# Fitting a nanobody to a DUF2203 protein

The surface this nanobody covers is largely helical, with small alanines set among larger hydrophobic side chains, and it extends onto a neighbouring strand and loop. It belongs to a DUF2203 family protein from a Chloroflexota bacterium. All structures and binding outcomes here are computed, not measured.

Target sequence: MPAVDDPSEKLFDKAGADTLLPRLRTLIRSLQEVAASGPAFEGRERLAHAGRSNGSPDAAASVFRAAAEIQAVLEKIAGTGAILRDLATGLCDFPAVREGRPVYLCWRLGEDEVGWWHPRDTGVAGREPL

Starting nanobody: QVQLQESGGGLVQPGGSLRLSCAASGSLFFASIVGWYRQVPGKERELVATISIDGSTNFADSARGRFTISRGNAKNTVYLQMNNLKPEDTAVYYCWSKIPGLPGYETWGQGTQVTVSS

In silico complex, binder last:
Amino acid sequence: MPAVDDPSEKLFDKAGADTLLPRLRTLIRSLQEVAASGPAFEGRERLAHAGRSNGSPDAAASVFRAAAEIQAVLEKIAGTGAILRDLATGLCDFPAVREGRPVYLCWRLGEDEVGWWHPRDTGVAGREPL
Amino acid sequence: QVQLQESGGGLVQPGGSLRLSCAASGSLFFASIVGWYRQVPGKERELVATISIDGSTNFADSARGRFTISRGNAKNTVYLQMNNLKPEDTAVYYCWSKIPGLPGYETWGQGTQVTVSS
Repeated sequence: MPAVDDPSEKLFDKAGADTLLPRLRTLIRSLQEVAASGPAFEGRERLAHAGRSNGSPDAAASVFRAAAEIQAVLEKIAGTGAILRDLATGLCDFPAVREGRPVYLCWRLGEDEVGWWHPRDTGVAGREPL
Repeated sequence: QVQLQESGGGLVQPGGSLRLSCAASGSLFFASIVGWYRQVPGKERELVATISIDGSTNFADSARGRFTISRGNAKNTVYLQMNNLKPEDTAVYYCWSKIPGLPGYETWGQGTQVTVSS
């Protein structure tokens, strides 16, 4: 029998997901900070208005740095196997199997541990205690 | 979360031009890939053009050379300039946006009709 359908999706149990929380907290909070403090709208606005000009190097660099930083952090989160659902709350899902069925373990910023799960079709609103 | 609203559609003669605008709300627009899809009734939506966060653009073959896409200003806006329009460009045009790695941040507008009379 082949390895149980070893697709690209990493499966977690509670213990495995809990080991990621210190890193996820750091990554998500840094992402929230870049999103809140980015000069992005003004920088993109000036760049777009400049059109065919040489542009403003400081504004363009600021936008690219903020956007690149967002993408770098999102890639690191994706690399853990966790799925960030909502930036504001830090809601994360972890692919898992429960009683032979695919589910998500569920956690968000402010929770000390991964203590919840939900079916893959209901989201956080349907989550139940582990 | 991002909400998208299109404008600029209408009726135009073959060979004419239209400029579509898409206004986005939300703080993360600068980190989005944004673009335009179109749909003819009874067919699936098809990509027209995208513009990435670094300004790189991508076009469907049917649009290349005739359409341009740009983004910017303080209003979080993306534009599609459509030149040399043809009857086969008749469709509902939808603004679209996503942030890779944030699945809940893929968003569609409600669409604007473009009609090219033959």

Numbering runs sequentially along each chain, without an antibody scheme. At the start, all three binding loops reach the target. In CDR1, Leu28 rests on target Ala35, while Phe30 and Ala31 gather around target Ile70. In CDR2, Ile53 meets target Ala67. In CDR3, Leu102 and Pro103 cover target Leu74, Ile83 and Leu84, and Tyr105 hydrogen-bonds to the backbone of target Leu87.

Each variant is built on the best design so far, the incumbent, and compared with it.

## 1. Glycine 101 to asparagine

The sequence containing glycine 101 to asparagine is predicted to bind more loosely. Gly101, in CDR3, only grazes target Leu74 and Leu84. The variant has no reliable pose to explain the loss, and the starting design stays.

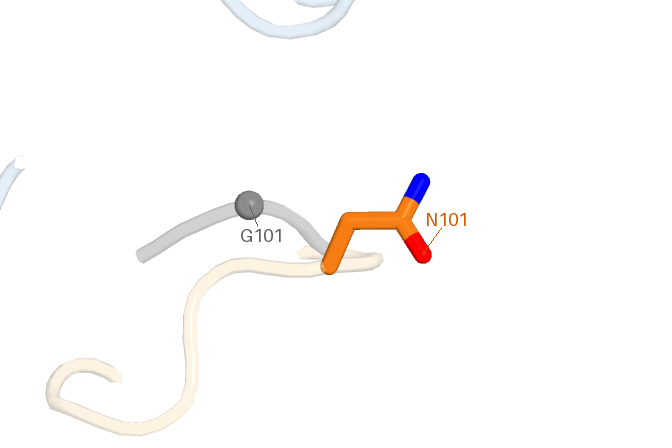
Glycine 101 to asparagine on the earlier pose, old in gray and new in orange, with no target residue (blue elsewhere) near enough to draw. Dashes in these pictures mark polar contacts in a single prediction; a bond that most other predictions lack is treated as absent in the text.

## 2. Leucine 102 to tyrosine

Carrying leucine 102 to tyrosine, the binder is expected to attach less firmly. Leu102 sits against target Leu74 and Leu84, a natural hydrophobic match. Where the larger ring goes in this variant is uncertain, and leucine is retained.

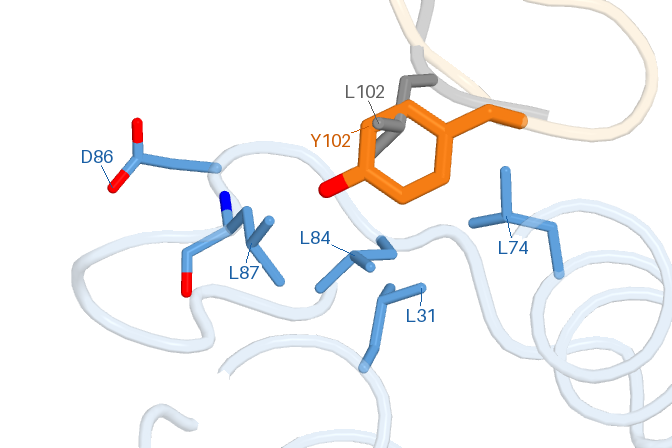
Leucine 102 to tyrosine, overlaid on the earlier pose beside target Leu74, Leu84 and Leu87.

## 3. Glycine 26 to arginine

Glycine 26 to arginine appears to impair predicted binding severely and is dropped. Gly26 has no steady target contact. Glycine allows backbone shapes that other residues resist, so the cost may lie in the shape of CDR1.

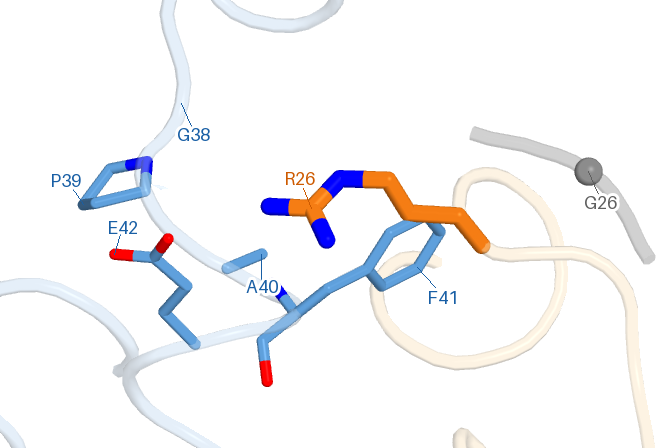
Glycine 26 to arginine, overlaid on the earlier pose near target Pro39, Phe41 and Glu42.

## 4. Glycine 55 to isoleucine

As I read the prediction, glycine 55 to isoleucine is a loss for binding. This CDR2 glycine also lacks a steady partner, so contacts offer no explanation, though a branched side chain might strain the loop. Glycine stays.

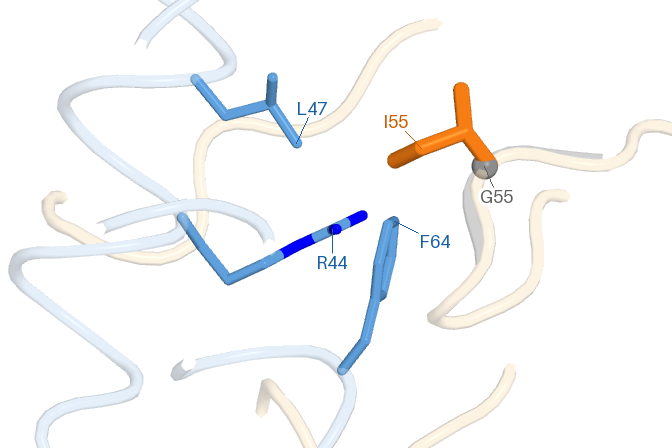
Glycine 55 to isoleucine, overlaid on the earlier pose near target Arg44, Leu47 and Phe64.

## 5. Serine 52 to glycine, isoleucine 53 to lysine

Relative to the incumbent, serine 52 to glycine with isoleucine 53 to lysine greatly weakens the modelled association. Ser52 makes no lasting contact, while Ile53 leans on target Ala67. A charge may suit that nonpolar spot poorly, or glycine may loosen CDR2. Neither change is kept.

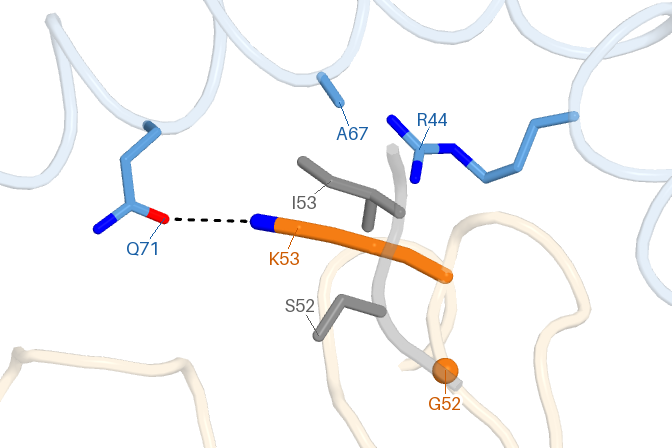
Serine 52 to glycine and isoleucine 53 to lysine, with target Arg44, Ala67 and Gln71.

## 6. Isoleucine 53 to tryptophan

Against the target, the isoleucine 53 to tryptophan variant is predicted to perform better than the incumbent. Isoleucine reaches only target Ala67, whereas tryptophan spreads over Phe64, Ala67, Ala68 and Gln71. The small alanines plausibly leave room for a broad ring to lie against the helix. The backbone of binder Ala31 also gains a hydrogen bond to target Gln71. This variant becomes the incumbent.

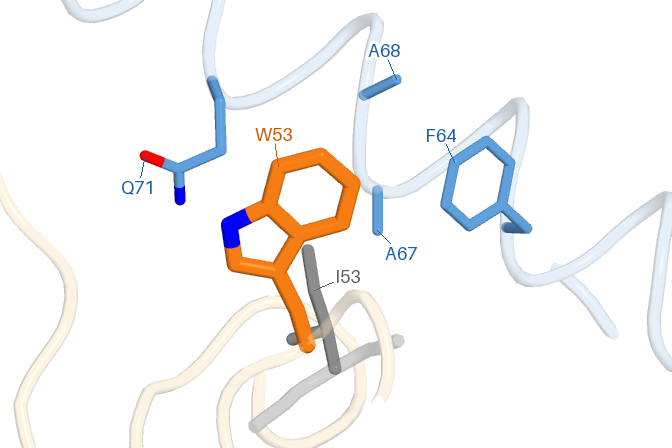
Isoleucine 53 to tryptophan, with target Phe64, Ala67, Ala68 and Gln71.

## 7. Tyrosine 105 to methionine

The sequence containing tyrosine 105 to methionine is computed to bind far more loosely. In this incumbent, Tyr105 only brushes target Arg85, Asp86 and Leu87, which hardly explains so large a loss. The ring may help support CDR3, and it stays.

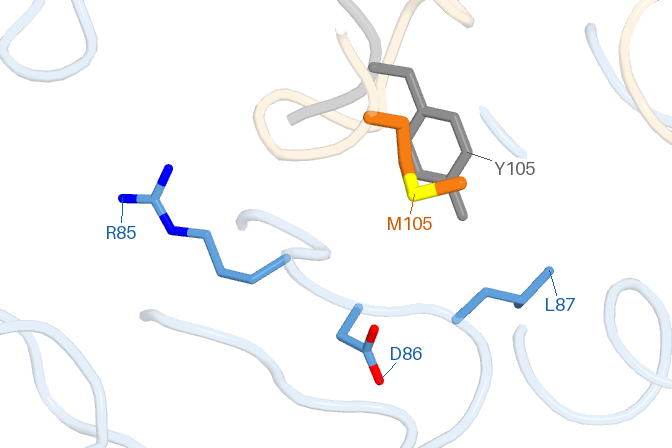
Tyrosine 105 to methionine, with target Arg85, Asp86 and Leu87.

## 8. Alanine 31 to leucine, proline 100 to leucine

Carrying alanine 31 to leucine and proline 100 to leucine, the binder is expected to attach much less firmly. Ala31 nestles against target Ala67 and Ile70, its backbone bonded to Gln71, while CDR3's Pro100 skims target Gln71 and Leu74. Crowding at 31 or lost stiffness at 100 could be responsible. The pair is discarded.

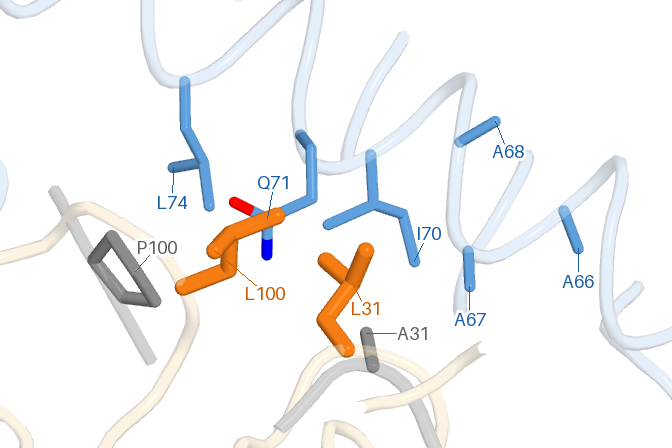
Alanine 31 and proline 100 each changed to leucine, overlaid on the earlier pose near target Ala67, Ile70, Gln71 and Leu74.

## 9. Phenylalanine 30 to isoleucine

Phenylalanine 30 to isoleucine appears to leave predicted binding about the same. Isoleucine keeps target Ala66, Ala67 and Ile70 but gives up Pro39 and Val63. Elsewhere, binder Leu28 picks up target Ile70, binder Lys75 reaches target Val63, and binder Ala31 trades packing on target Ala67 for Gln71. These shifts may offset the missing ring. With no clear gain, Phe30 stays.

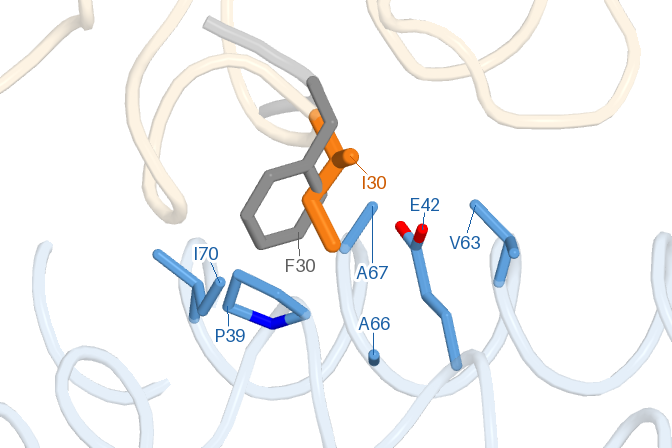
Phenylalanine 30 to isoleucine, with target Pro39, Val63, Ala66, Ala67 and Ile70.

## 10. Tryptophan 53 to histidine

The way I see it, tryptophan 53 to histidine is a predicted loss for binding. Histidine holds on to target Ala67 but loses Phe64, Ala68 and Gln71. A smaller, more polar ring seems unable to span this patch, so Trp53 remains.

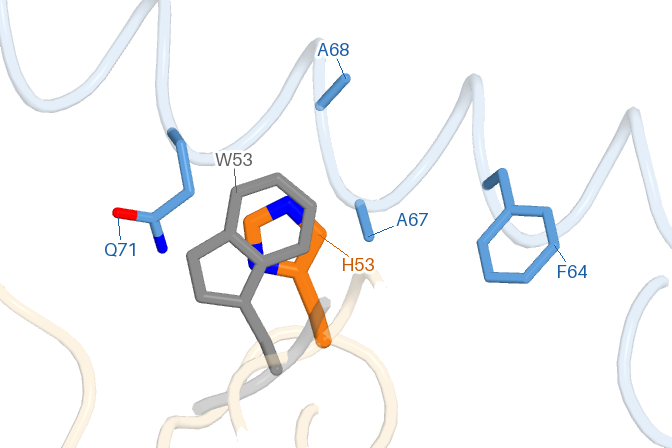
Tryptophan 53 to histidine, with target Phe64, Ala67, Ala68 and Gln71.

## 11. Leucine 28 to phenylalanine, proline 100 to glycine

Relative to the incumbent, leucine 28 to phenylalanine with proline 100 to glycine sharply weakens the computed association. A ring may fit poorly where Leu28 meets target Ala35, or glycine may slacken CDR3. No dependable pose emerges, and both changes are dropped.

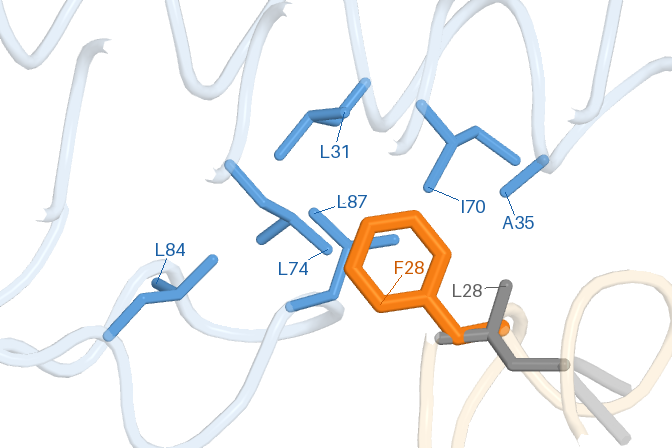
Leucine 28 to phenylalanine, with target Ala35, Ile70 and Leu87.

## 12. Tryptophan 53 to proline, proline 100 to lysine

The variant with tryptophan 53 to proline and proline 100 to lysine is predicted to perform far worse than the incumbent, which stands. Proline is unlikely to cover the target helix as tryptophan does, but lysine in CDR3 could share the blame.

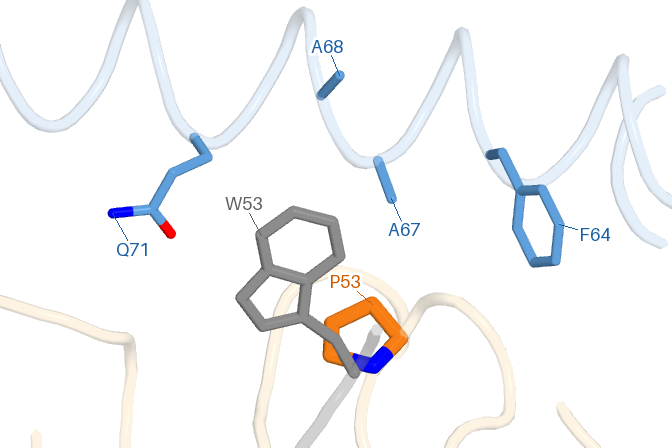
Tryptophan 53 to proline, with target Phe64, Ala67, Ala68 and Gln71.

## 13. Glycine 104 to aspartate

The sequence containing glycine 104 to aspartate is predicted to bind more tightly. Gly104, in CDR3, scarcely reaches Arg85 on the target's strand. Aspartate forms a salt bridge with it, and this pairing of opposite charges is the likely source of the gain. Asp104 joins Trp53 in the incumbent.

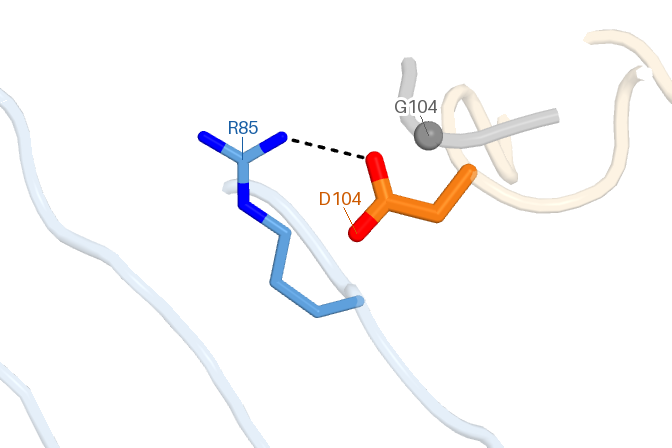
Glycine 104 to aspartate, with target Arg85.

## 14. Proline 100 to tryptophan, tyrosine 105 to arginine

Carrying proline 100 to tryptophan and tyrosine 105 to arginine, the binder is expected to attach far less firmly. In the incumbent, Tyr105 hydrogen-bonds to the backbone of target Leu87, and Pro100 lightly touches the helix. Arginine might be repelled by target Arg85, or tryptophan might distort CDR3. Neither goes forward.

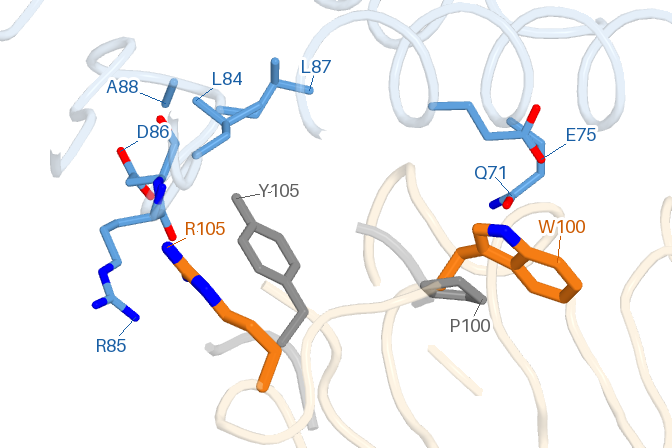
Proline 100 to tryptophan and tyrosine 105 to arginine, overlaid on the earlier pose near target Gln71, Arg85 and Leu87.

## 15. Glycine 101 to asparagine, leucine 102 to tyrosine

Together, glycine 101 to asparagine and leucine 102 to tyrosine appear to improve predicted binding. Asn101 settles against target Leu74 and Ala78. Tyr102 keeps leucine's partners, extends along target Arg85, Asp86 and Leu87, and hydrogen-bonds to the Leu87 backbone. Binder Tyr105 loses its own bond there, and binder Phe30 lets go of target Val63.

Each change lost ground alone on the starting design. They may need each other, or the support of Trp53 and Asp104; these variants cannot tell us which. Both are kept.

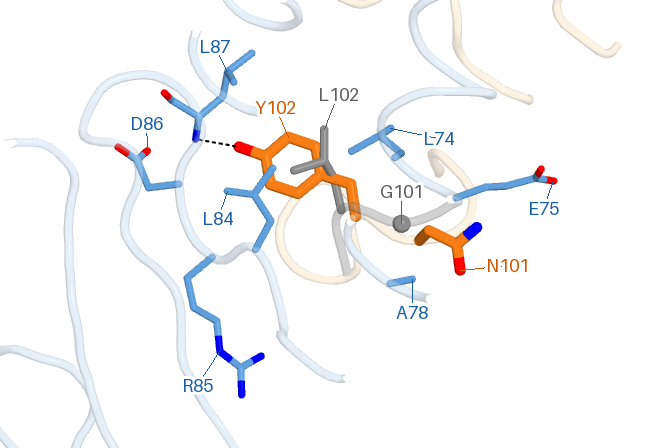
Glycine 101 to asparagine and leucine 102 to tyrosine, with target Leu74, Ala78, Leu84, Arg85 and Leu87.

## 16. Serine 27 to aspartate, leucine 28 to lysine

To my eye, serine 27 to aspartate with leucine 28 to lysine is a large loss for modelled binding. Ser27 only grazes target Ala35 and Pro39, but Leu28 now lies among target Ala35, Ile70 and Leu87. Burying a charge there is probably costly, although aspartate may contribute too. The incumbent holds.

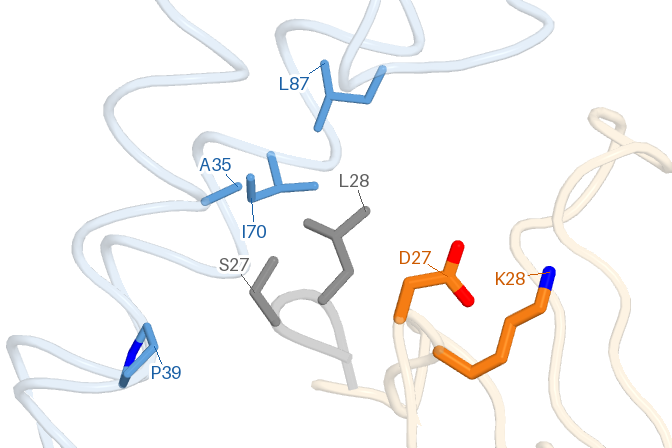
Serine 27 to aspartate and leucine 28 to lysine, overlaid on the earlier pose near target Ala35, Pro39, Ile70 and Leu87.

## What this target wants

The best design is variant 15, carrying Trp53, Asn101, Tyr102 and Asp104. It is predicted to bind far better than the start, with a confidently modelled interface.

Final sequence: QVQLQESGGGLVQPGGSLRLSCAASGSLFFASIVGWYRQVPGKERELVATISWDGSTNFADSARGRFTISRGNAKNTVYLQMNNLKPEDTAVYYCWSKIPNYPDYETWGQGTQVTVSS

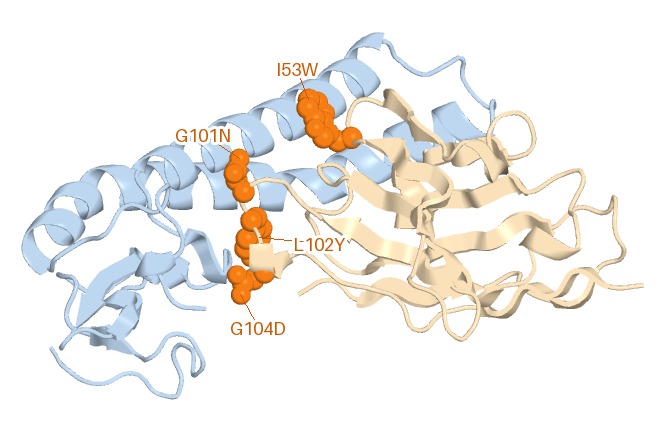
The final complex, with the target pale blue, the binder pale orange and the changed side chains as orange spheres.

On the target's helices, the predictions favor hydrophobic coverage: leucine at binder position 28, phenylalanine or isoleucine at 30, a small alanine at 31 and a broad tryptophan at 53. Toward the strand and loop, they favor Asn101 and Tyr102 together in this setting, Pro103 against target Ile83, and a negative charge at 104 facing target Arg85.

They disfavor histidine at 53 and the replacements tried for binder Gly26, Gly55 and Tyr105, so sparse contact does not make a position free to change. Replacing Pro100, enlarging Ala31 or putting lysine at 28 or 53 also looks risky, though those warnings come only from paired changes.